User: The target is the cyclin N-terminal domain of putative cyclin-H from Dictyostelium discoideum.

Target sequence: AIIYIKRFYLKNSIMQYGAKLVMLSCLFIACKTEDNHLDIDYYSNITKASPSDITNLEIIILESLNFNLI

Starting minibinder: HHERRLILTLLAIFQGFAATLRHRVRKDPKAIAQLDKLIDKGERIIRSEAAKHPSQKSVEKVLRTIVNSFDKMEAVVKKAEAEAANN

Co-folded model of the target and the binder:
């Protein structure tokens, strides 16, 4: 997970997506793989991030990582 | 499912983000010094939360710490890059 996150940051501008949104999306991806169900609305409220923006970026990150994974 | 593992995942995300920003301003010693202070502070707080018996409130504190640190680090980088472009 850590290597995939670093590769995403290296390939994509964090200025385009914002570090907060990227962090939350990466966190939710990692938690889902560990069967840890986080409340998106709860954590988006804490970070002032849009839940729909978080879920959309999750898809983008997963597609980017799947395309670039071994 | 353990709060400590979640906090350690967040630490890794924080470090990856910090490294990317640090690389972008690597030739600006003033910006690097400002980023290193923010990175050290964030890592210390996050590691402290992971080292005790963390709860969901510990995870919340780590998230708020990272967001605040990211906002400050982005401001340092944006200012440094804007000054470079104006010169």
């Amino acid at each position: 997970a850590i290597i995939y996150i670093k590769r995403f940051y290296l390939k994509n501008s964090i200025m385009q997506y914002g570090a907060k949104l990227v962090m939350l999306s990466c966190l939710f991806i990692a938690c889902k793989t560990e069967d840890n169900h986080l409340d998106i609305d709860y954590y988006s409220n804490i970070t002032k991030a849009s839940p729909s923006d978080i879920t959309n970026l999750e898809i983008i990150i997963l597609e980017s990582l799947n395309f670039n994974l071994i | 499912h353990h709060e400590r593992r979640l906090i350690l995942t967040l630490l890794a995300i924080f470090q990856g983000f910090a490294a990317t920003l640090r690389h972008r301003v690597r030739k600006d010693p003033k910006a690097i010094a400002q980023l290193d202070k923010l990175i050290d502070k964030g890592e210390r707080i996050i590691r402290s939360e992971a080292a005790k018996h963390p709860s969901q409130k510990s995870v919340e504190k780590v998230l708020r710490t990272i967001v605040n640190s990211f906002d400050k680090m982005e401001a340092v980088v944006k200012k440094a890059e804007a000054e470079a472009a104006n010169n």

All structures and outcomes here come from comparing computed predictions, not from measurements.

Is it true that R5K with T9Y would leave binding unaffected?

Model: Yes, the prediction stays equally poor. Neither the start nor this helix 1 variant settles reliably on the target, so the start remains the running best.

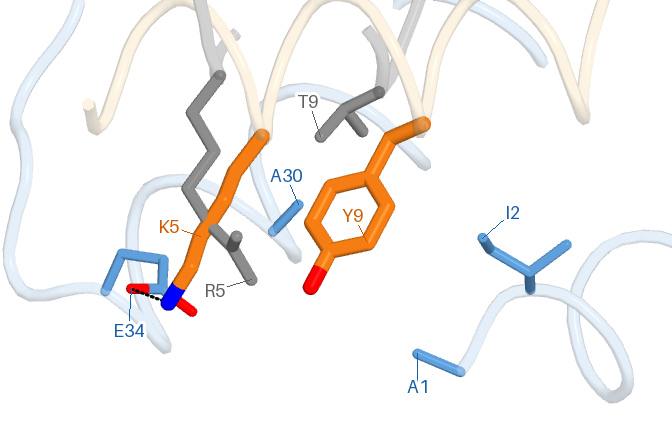
R5K and T9Y near target Ala30 and Glu34, with old side chains gray, new ones orange and target residues blue. The close-ups each come from a single predicted structure, whose polar contacts are dashed; the text goes by what most predictions agree on, which may be fewer bonds.

User: How would V67D change the interaction?

Model: It likely wouldn't change the poor prediction. With a charge replacing this helix 3 valine, the binder still has no dependable placement.

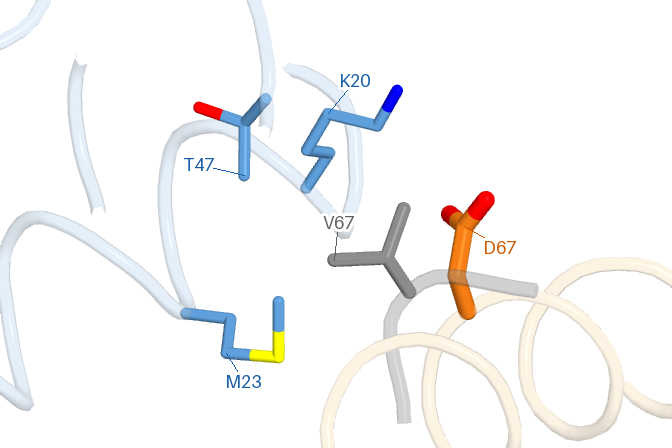
V67D with target Lys20, Met23 and Thr47.

User: Will R64K with V67A let the binder engage more strongly?

Model: No, it is predicted to fare just as poorly. Shortening these helix 3 side chains leaves the docking uncertain.

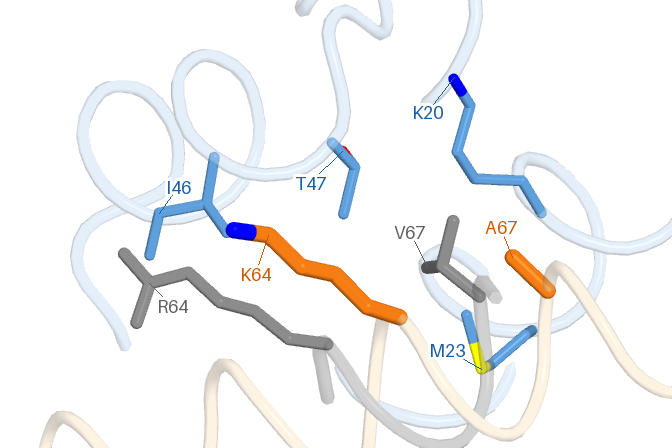
R64K and V67A with target Lys20, Met23, Ile46 and Thr47.

User: Does R22K improve binding?

Model: No, it is modelled as roughly neutral. Helix 1 keeps its positive charge there, and no clear interface emerges.

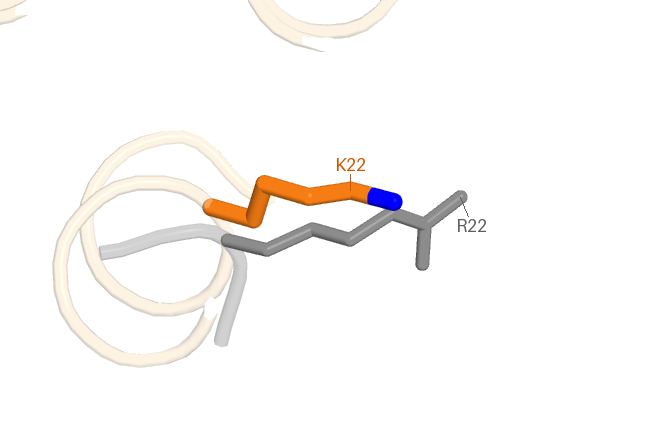
R22K, with no target residue near enough to draw.

User: Is binding worse or better with L63Y and I66Y?

Model: Neither; the prediction is as poor as before. Tyrosines on helix 3 yield no trustworthy contacts to interpret.

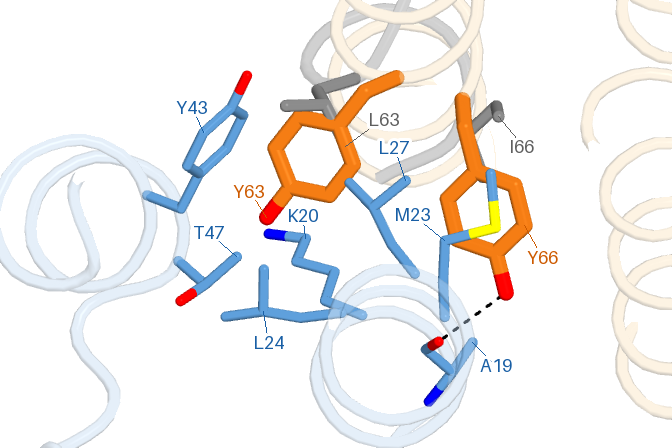
L63Y and I66Y with target Met23, Leu27 and Tyr43.

User: Could T9F with I13M cost the binder some grip?

Model: No, the predicted grip stays poor. These hydrophobic substitutions on helix 1 leave the binding mode unresolved.

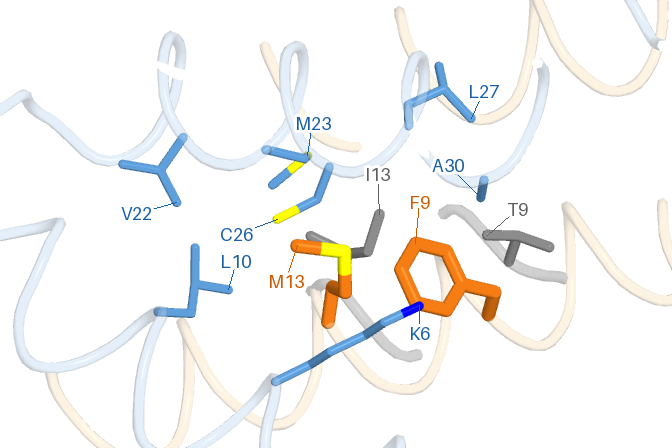
T9F and I13M with target Cys26, Leu27 and Ala30.

User: Is it true that T9R would leave binding unaffected?

Model: No, predicted binding rises sharply. The binder now takes a defined position, with Arg9 on helix 1 lying against target Glu34 and forming a salt bridge. The rounds with tyrosine or phenylalanine here brought no gain, suggesting that a long, positive side chain matters more than bulk. T9R is carried forward as the running best.

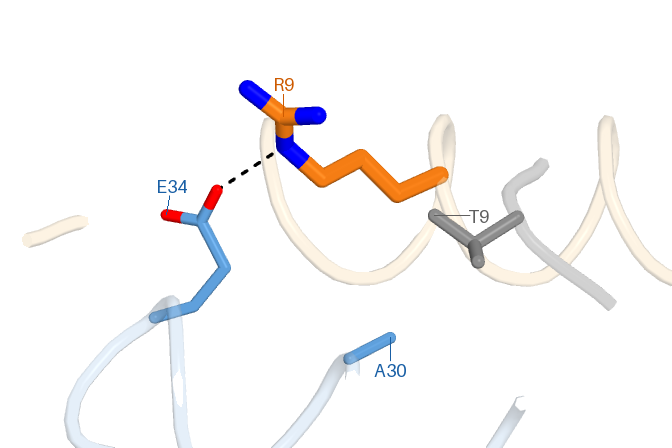
T9R with target Ala30 and Glu34.

User: How would E3H with V67A change the interaction?

Model: It would greatly weaken it in the prediction. Binder Glu3 grazes target Asn36 and binder Val67 rests on target Thr47 beforehand; afterwards, the binder has no reliable placement. Reduced packing could contribute, but this round does not separate the substitutions. The pair is dropped.

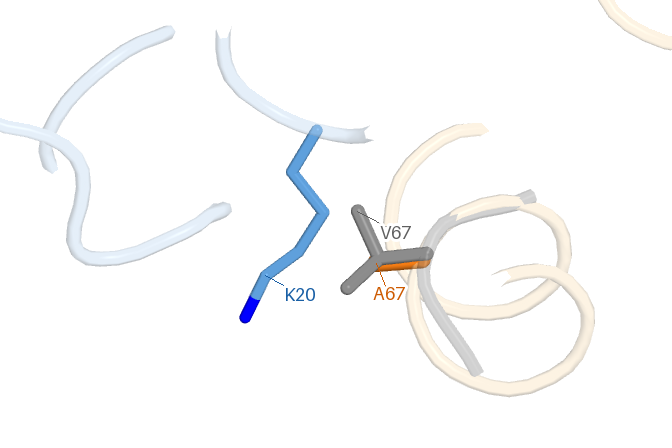
V67A near target Lys20, with the old binder laid onto the new pose.

User: Will A12V with F17M let the binder engage more strongly?

Model: No, less strongly, as modelled. On helix 1, Phe17 nestles among target Leu10, Ile14, Val22, Met23 and Cys26, whereas Met17 meets target Leu10, Ala19 and Met23. Binder Val12 only brushes target Lys6, and binder Arg9 loses its packing against target Glu34. This hydrophobic patch may prefer a ring, though either substitution could be responsible. Neither is kept.

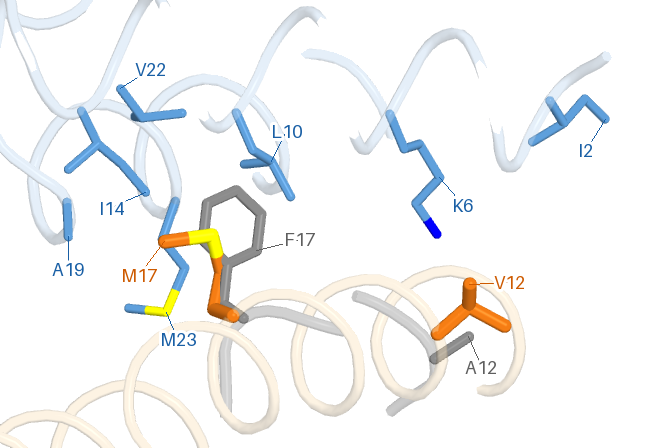
A12V and F17M with target Lys6, Leu10, Ala19 and Met23.

User: Does G16F with F17I improve binding?

Model: No, it makes predicted binding slightly worse. Binder Phe16 reaches target Leu10, where glycine had no stable contact, and binder Ile17 retains target Ile14, Val22 and Met23. The binder shifts, however, and its Arg5 loses a salt bridge to target Glu34. The new ring may partly compensate for the old one, but the running best stands.

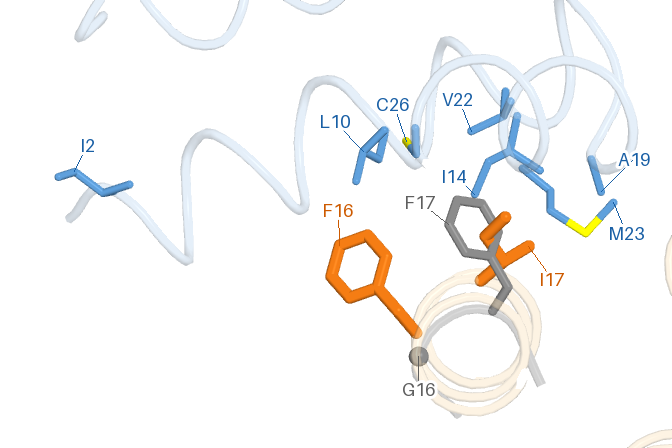
G16F and F17I with target Leu10, Ile14, Val22 and Met23.

User: Is binding worse or better with G16A?

Model: Neither; it is predicted to be about the same. Neither glycine nor alanine holds a target contact here, and contacts gained elsewhere bring no clear benefit. Binder Gly16 stays.

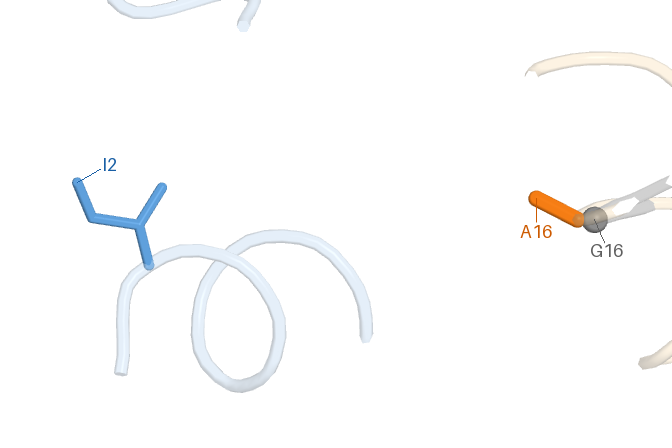
G16A with target Ile2.

User: Could E3H with F70A cost the binder some grip?

Model: No, the modelled grip tightens. On helix 3, Phe70 covers target Ala19, Lys20 and Met23, while Ala70 only skims Met23. Binder Phe17 now trades target Val22 and Cys26 for Ala19 and Lys20, and binder Glu74 also settles against Lys20. Removing one ring may make room for the other. Binder His3 grazes target Asn36 just as glutamate did, though its contribution cannot be separated. Both substitutions join the running best.

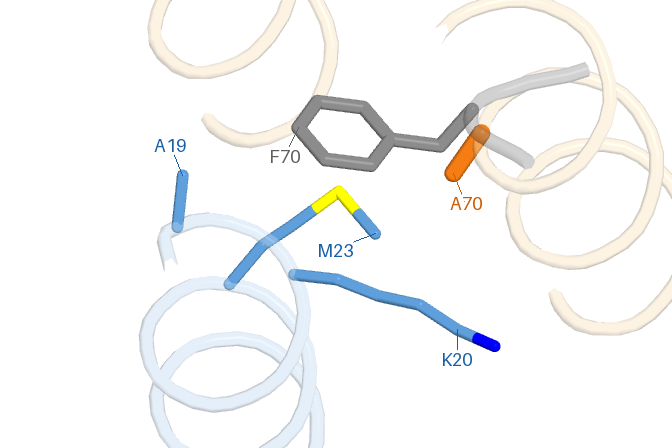
F70A with target Ala19, Lys20 and Met23.

User: Is it true that L10Y would leave binding unaffected?

Model: No, predicted binding drops. Binder Leu10 sits against target Leu27, and tyrosine extends to target Ala30 too. Yet packing is lost between binder Arg9 and target Glu34, and between binder Leu63 and target Leu27. The larger, hydroxyl-bearing ring may unsettle its neighbours, outweighing new hydrogen bonds elsewhere. Leucine stays.

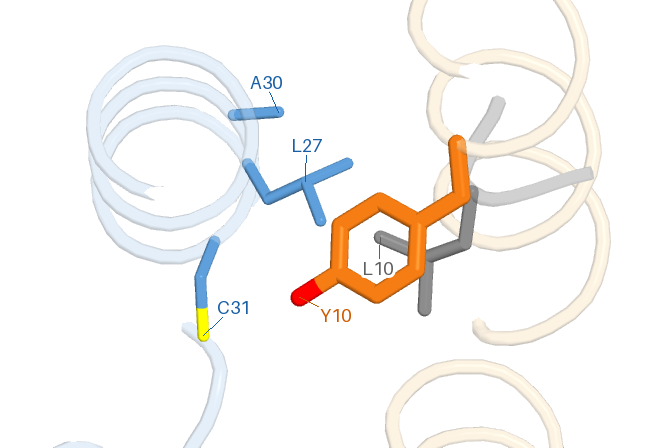
L10Y with target Leu27, Ala30 and Cys31.

User: How would V67A with K78N change the interaction?

Model: It is expected to strengthen it. Binder Ala67 keeps valine's contact with target Thr47, while position 78 has no lasting contact either way. Along helix 3, Glu60 gains a hydrogen bond to target Tyr42, Leu63 meets target Tyr43, and Arg64 meets target Ile46.

Alanine may let the helix sit closer, but only in some settings: E3H with V67A fared far worse while binder Phe70 was present. K78N could also contribute, and both substitutions are carried forward.

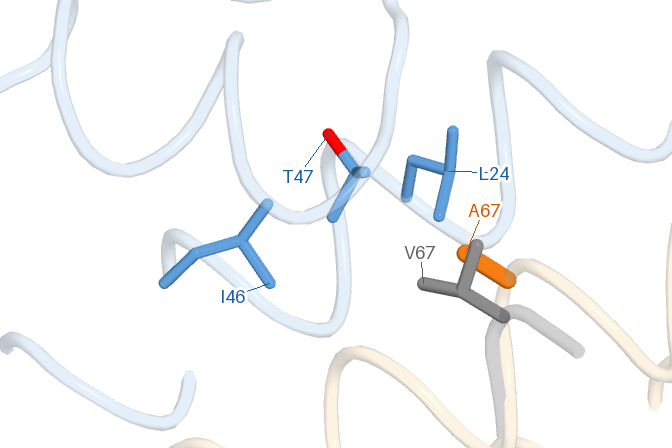
V67A with target Leu24, Ile46 and Thr47.

User: Will R5K let the binder engage more strongly?

Model: No, about as strongly in the prediction. Lysine preserves arginine's packing and salt bridge with target Glu34, so either positive side chain seems to serve. Binder Arg5 stays.

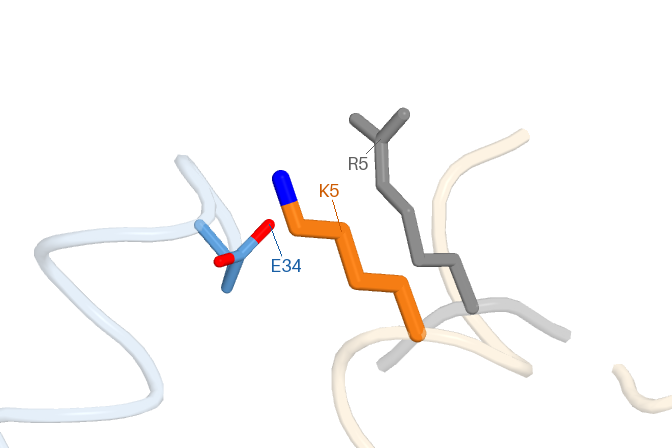
R5K with target Glu34.

User: Does L6E with L10F improve binding?

Model: No, the computed effect is roughly neutral. Binder Leu6 contacts target Ala30, Cys31, Glu34 and Asn36; glutamate gives up Ala30 and Cys31 but hydrogen-bonds to Asn36. Binder Phe10 keeps target Leu27 and covers the vacated pair, while binder Arg9 shifts its packing from target Glu34 to Ala30. Gains and losses may cancel, and neither substitution is kept.

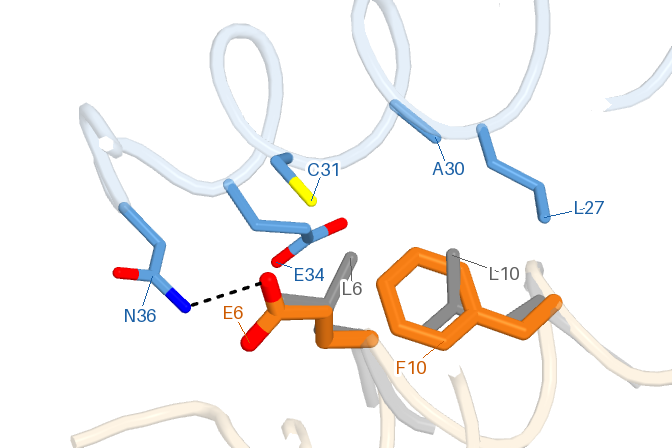
L6E and L10F with target Leu27, Ala30, Cys31, Glu34 and Asn36.

User: Is binding worse or better with N68D?

Model: Neither; predicted binding is essentially unchanged. On helix 3, Asn68 hardly reaches target Lys48, whereas aspartate forms a salt bridge with it. Binder Arg64 also approaches that lysine, so repulsion may offset the gain. The running best stands.

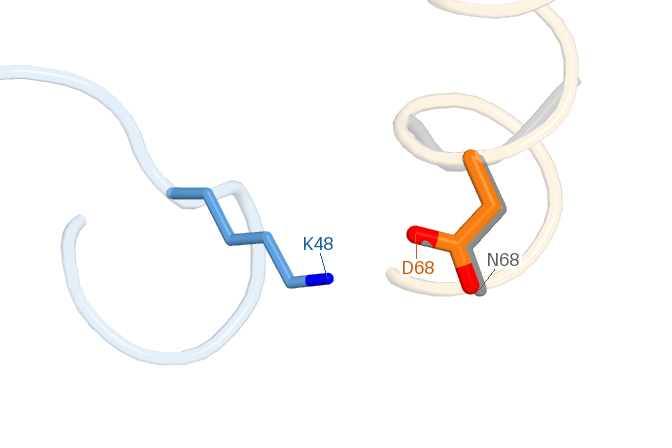
N68D with target Lys48.

User: Could D28S with S69T cost the binder some grip?

Model: No, the expected grip stays as before. Binder positions 28, in a loop, and 69, on helix 3, make no consistent target contact before or after. Neither substitution is kept.

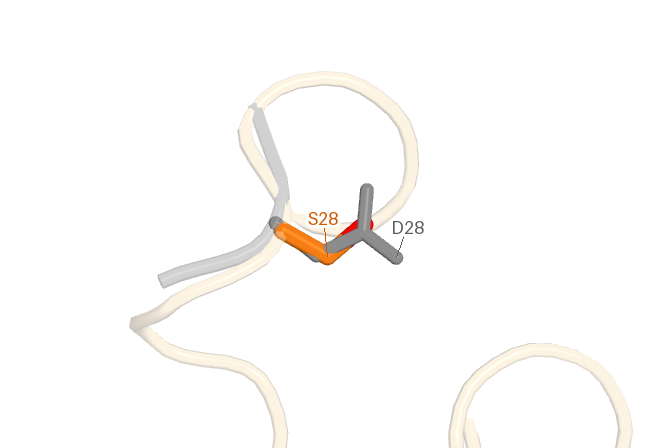
D28S, with no target residue near enough to draw.

User: Which design ranks best overall?

Model: The one carrying E3H, T9R, V67A, F70A and K78N. It ranks far above the start, and its interface is predicted with moderate confidence.

Its sequence: HHHRRLILRLLAIFQGFAATLRHRVRKDPKAIAQLDKLIDKGERIIRSEAAKHPSQKSVEKVLRTIANSADKMEAVVNKAEAEAANN

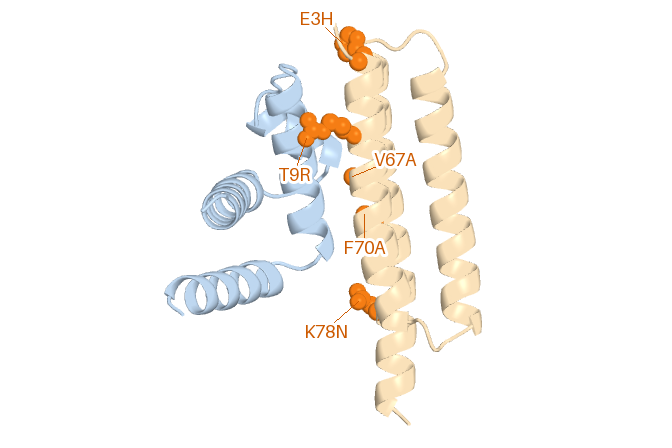
The final complex, with the target pale blue, the binder pale orange and side chains that differ from the start as orange spheres.

User: What does this target want from a binder?

Model: The predictions favor positive charge facing target Glu34. The clearest case is binder Arg9, which also hydrogen-bonds to target Thr33 in the final model, accompanied by arginine or lysine at position 5.

They also favor a hydrophobic centre. Binder Leu6, Leu10, Ile13, Phe17, Leu63 and Ile66 cover the target's helical face from Ala19 to Cys31. Small side chains at binder positions 67 and 70 appear to suit it together, although each gain came with another substitution. Around the rim, binder Gln56 and Glu60 hydrogen-bond to target Asn36 and Tyr42 respectively, and binder Asp71 and Glu74 engage target Lys20.

On the binder, the predictions argue against tyrosine at 10 and, less certainly, against replacing Phe17 or shrinking Val67 while position 70 is still bulky. An added contact or salt bridge need not improve predicted binding, so each is best judged by what happens to its neighbours.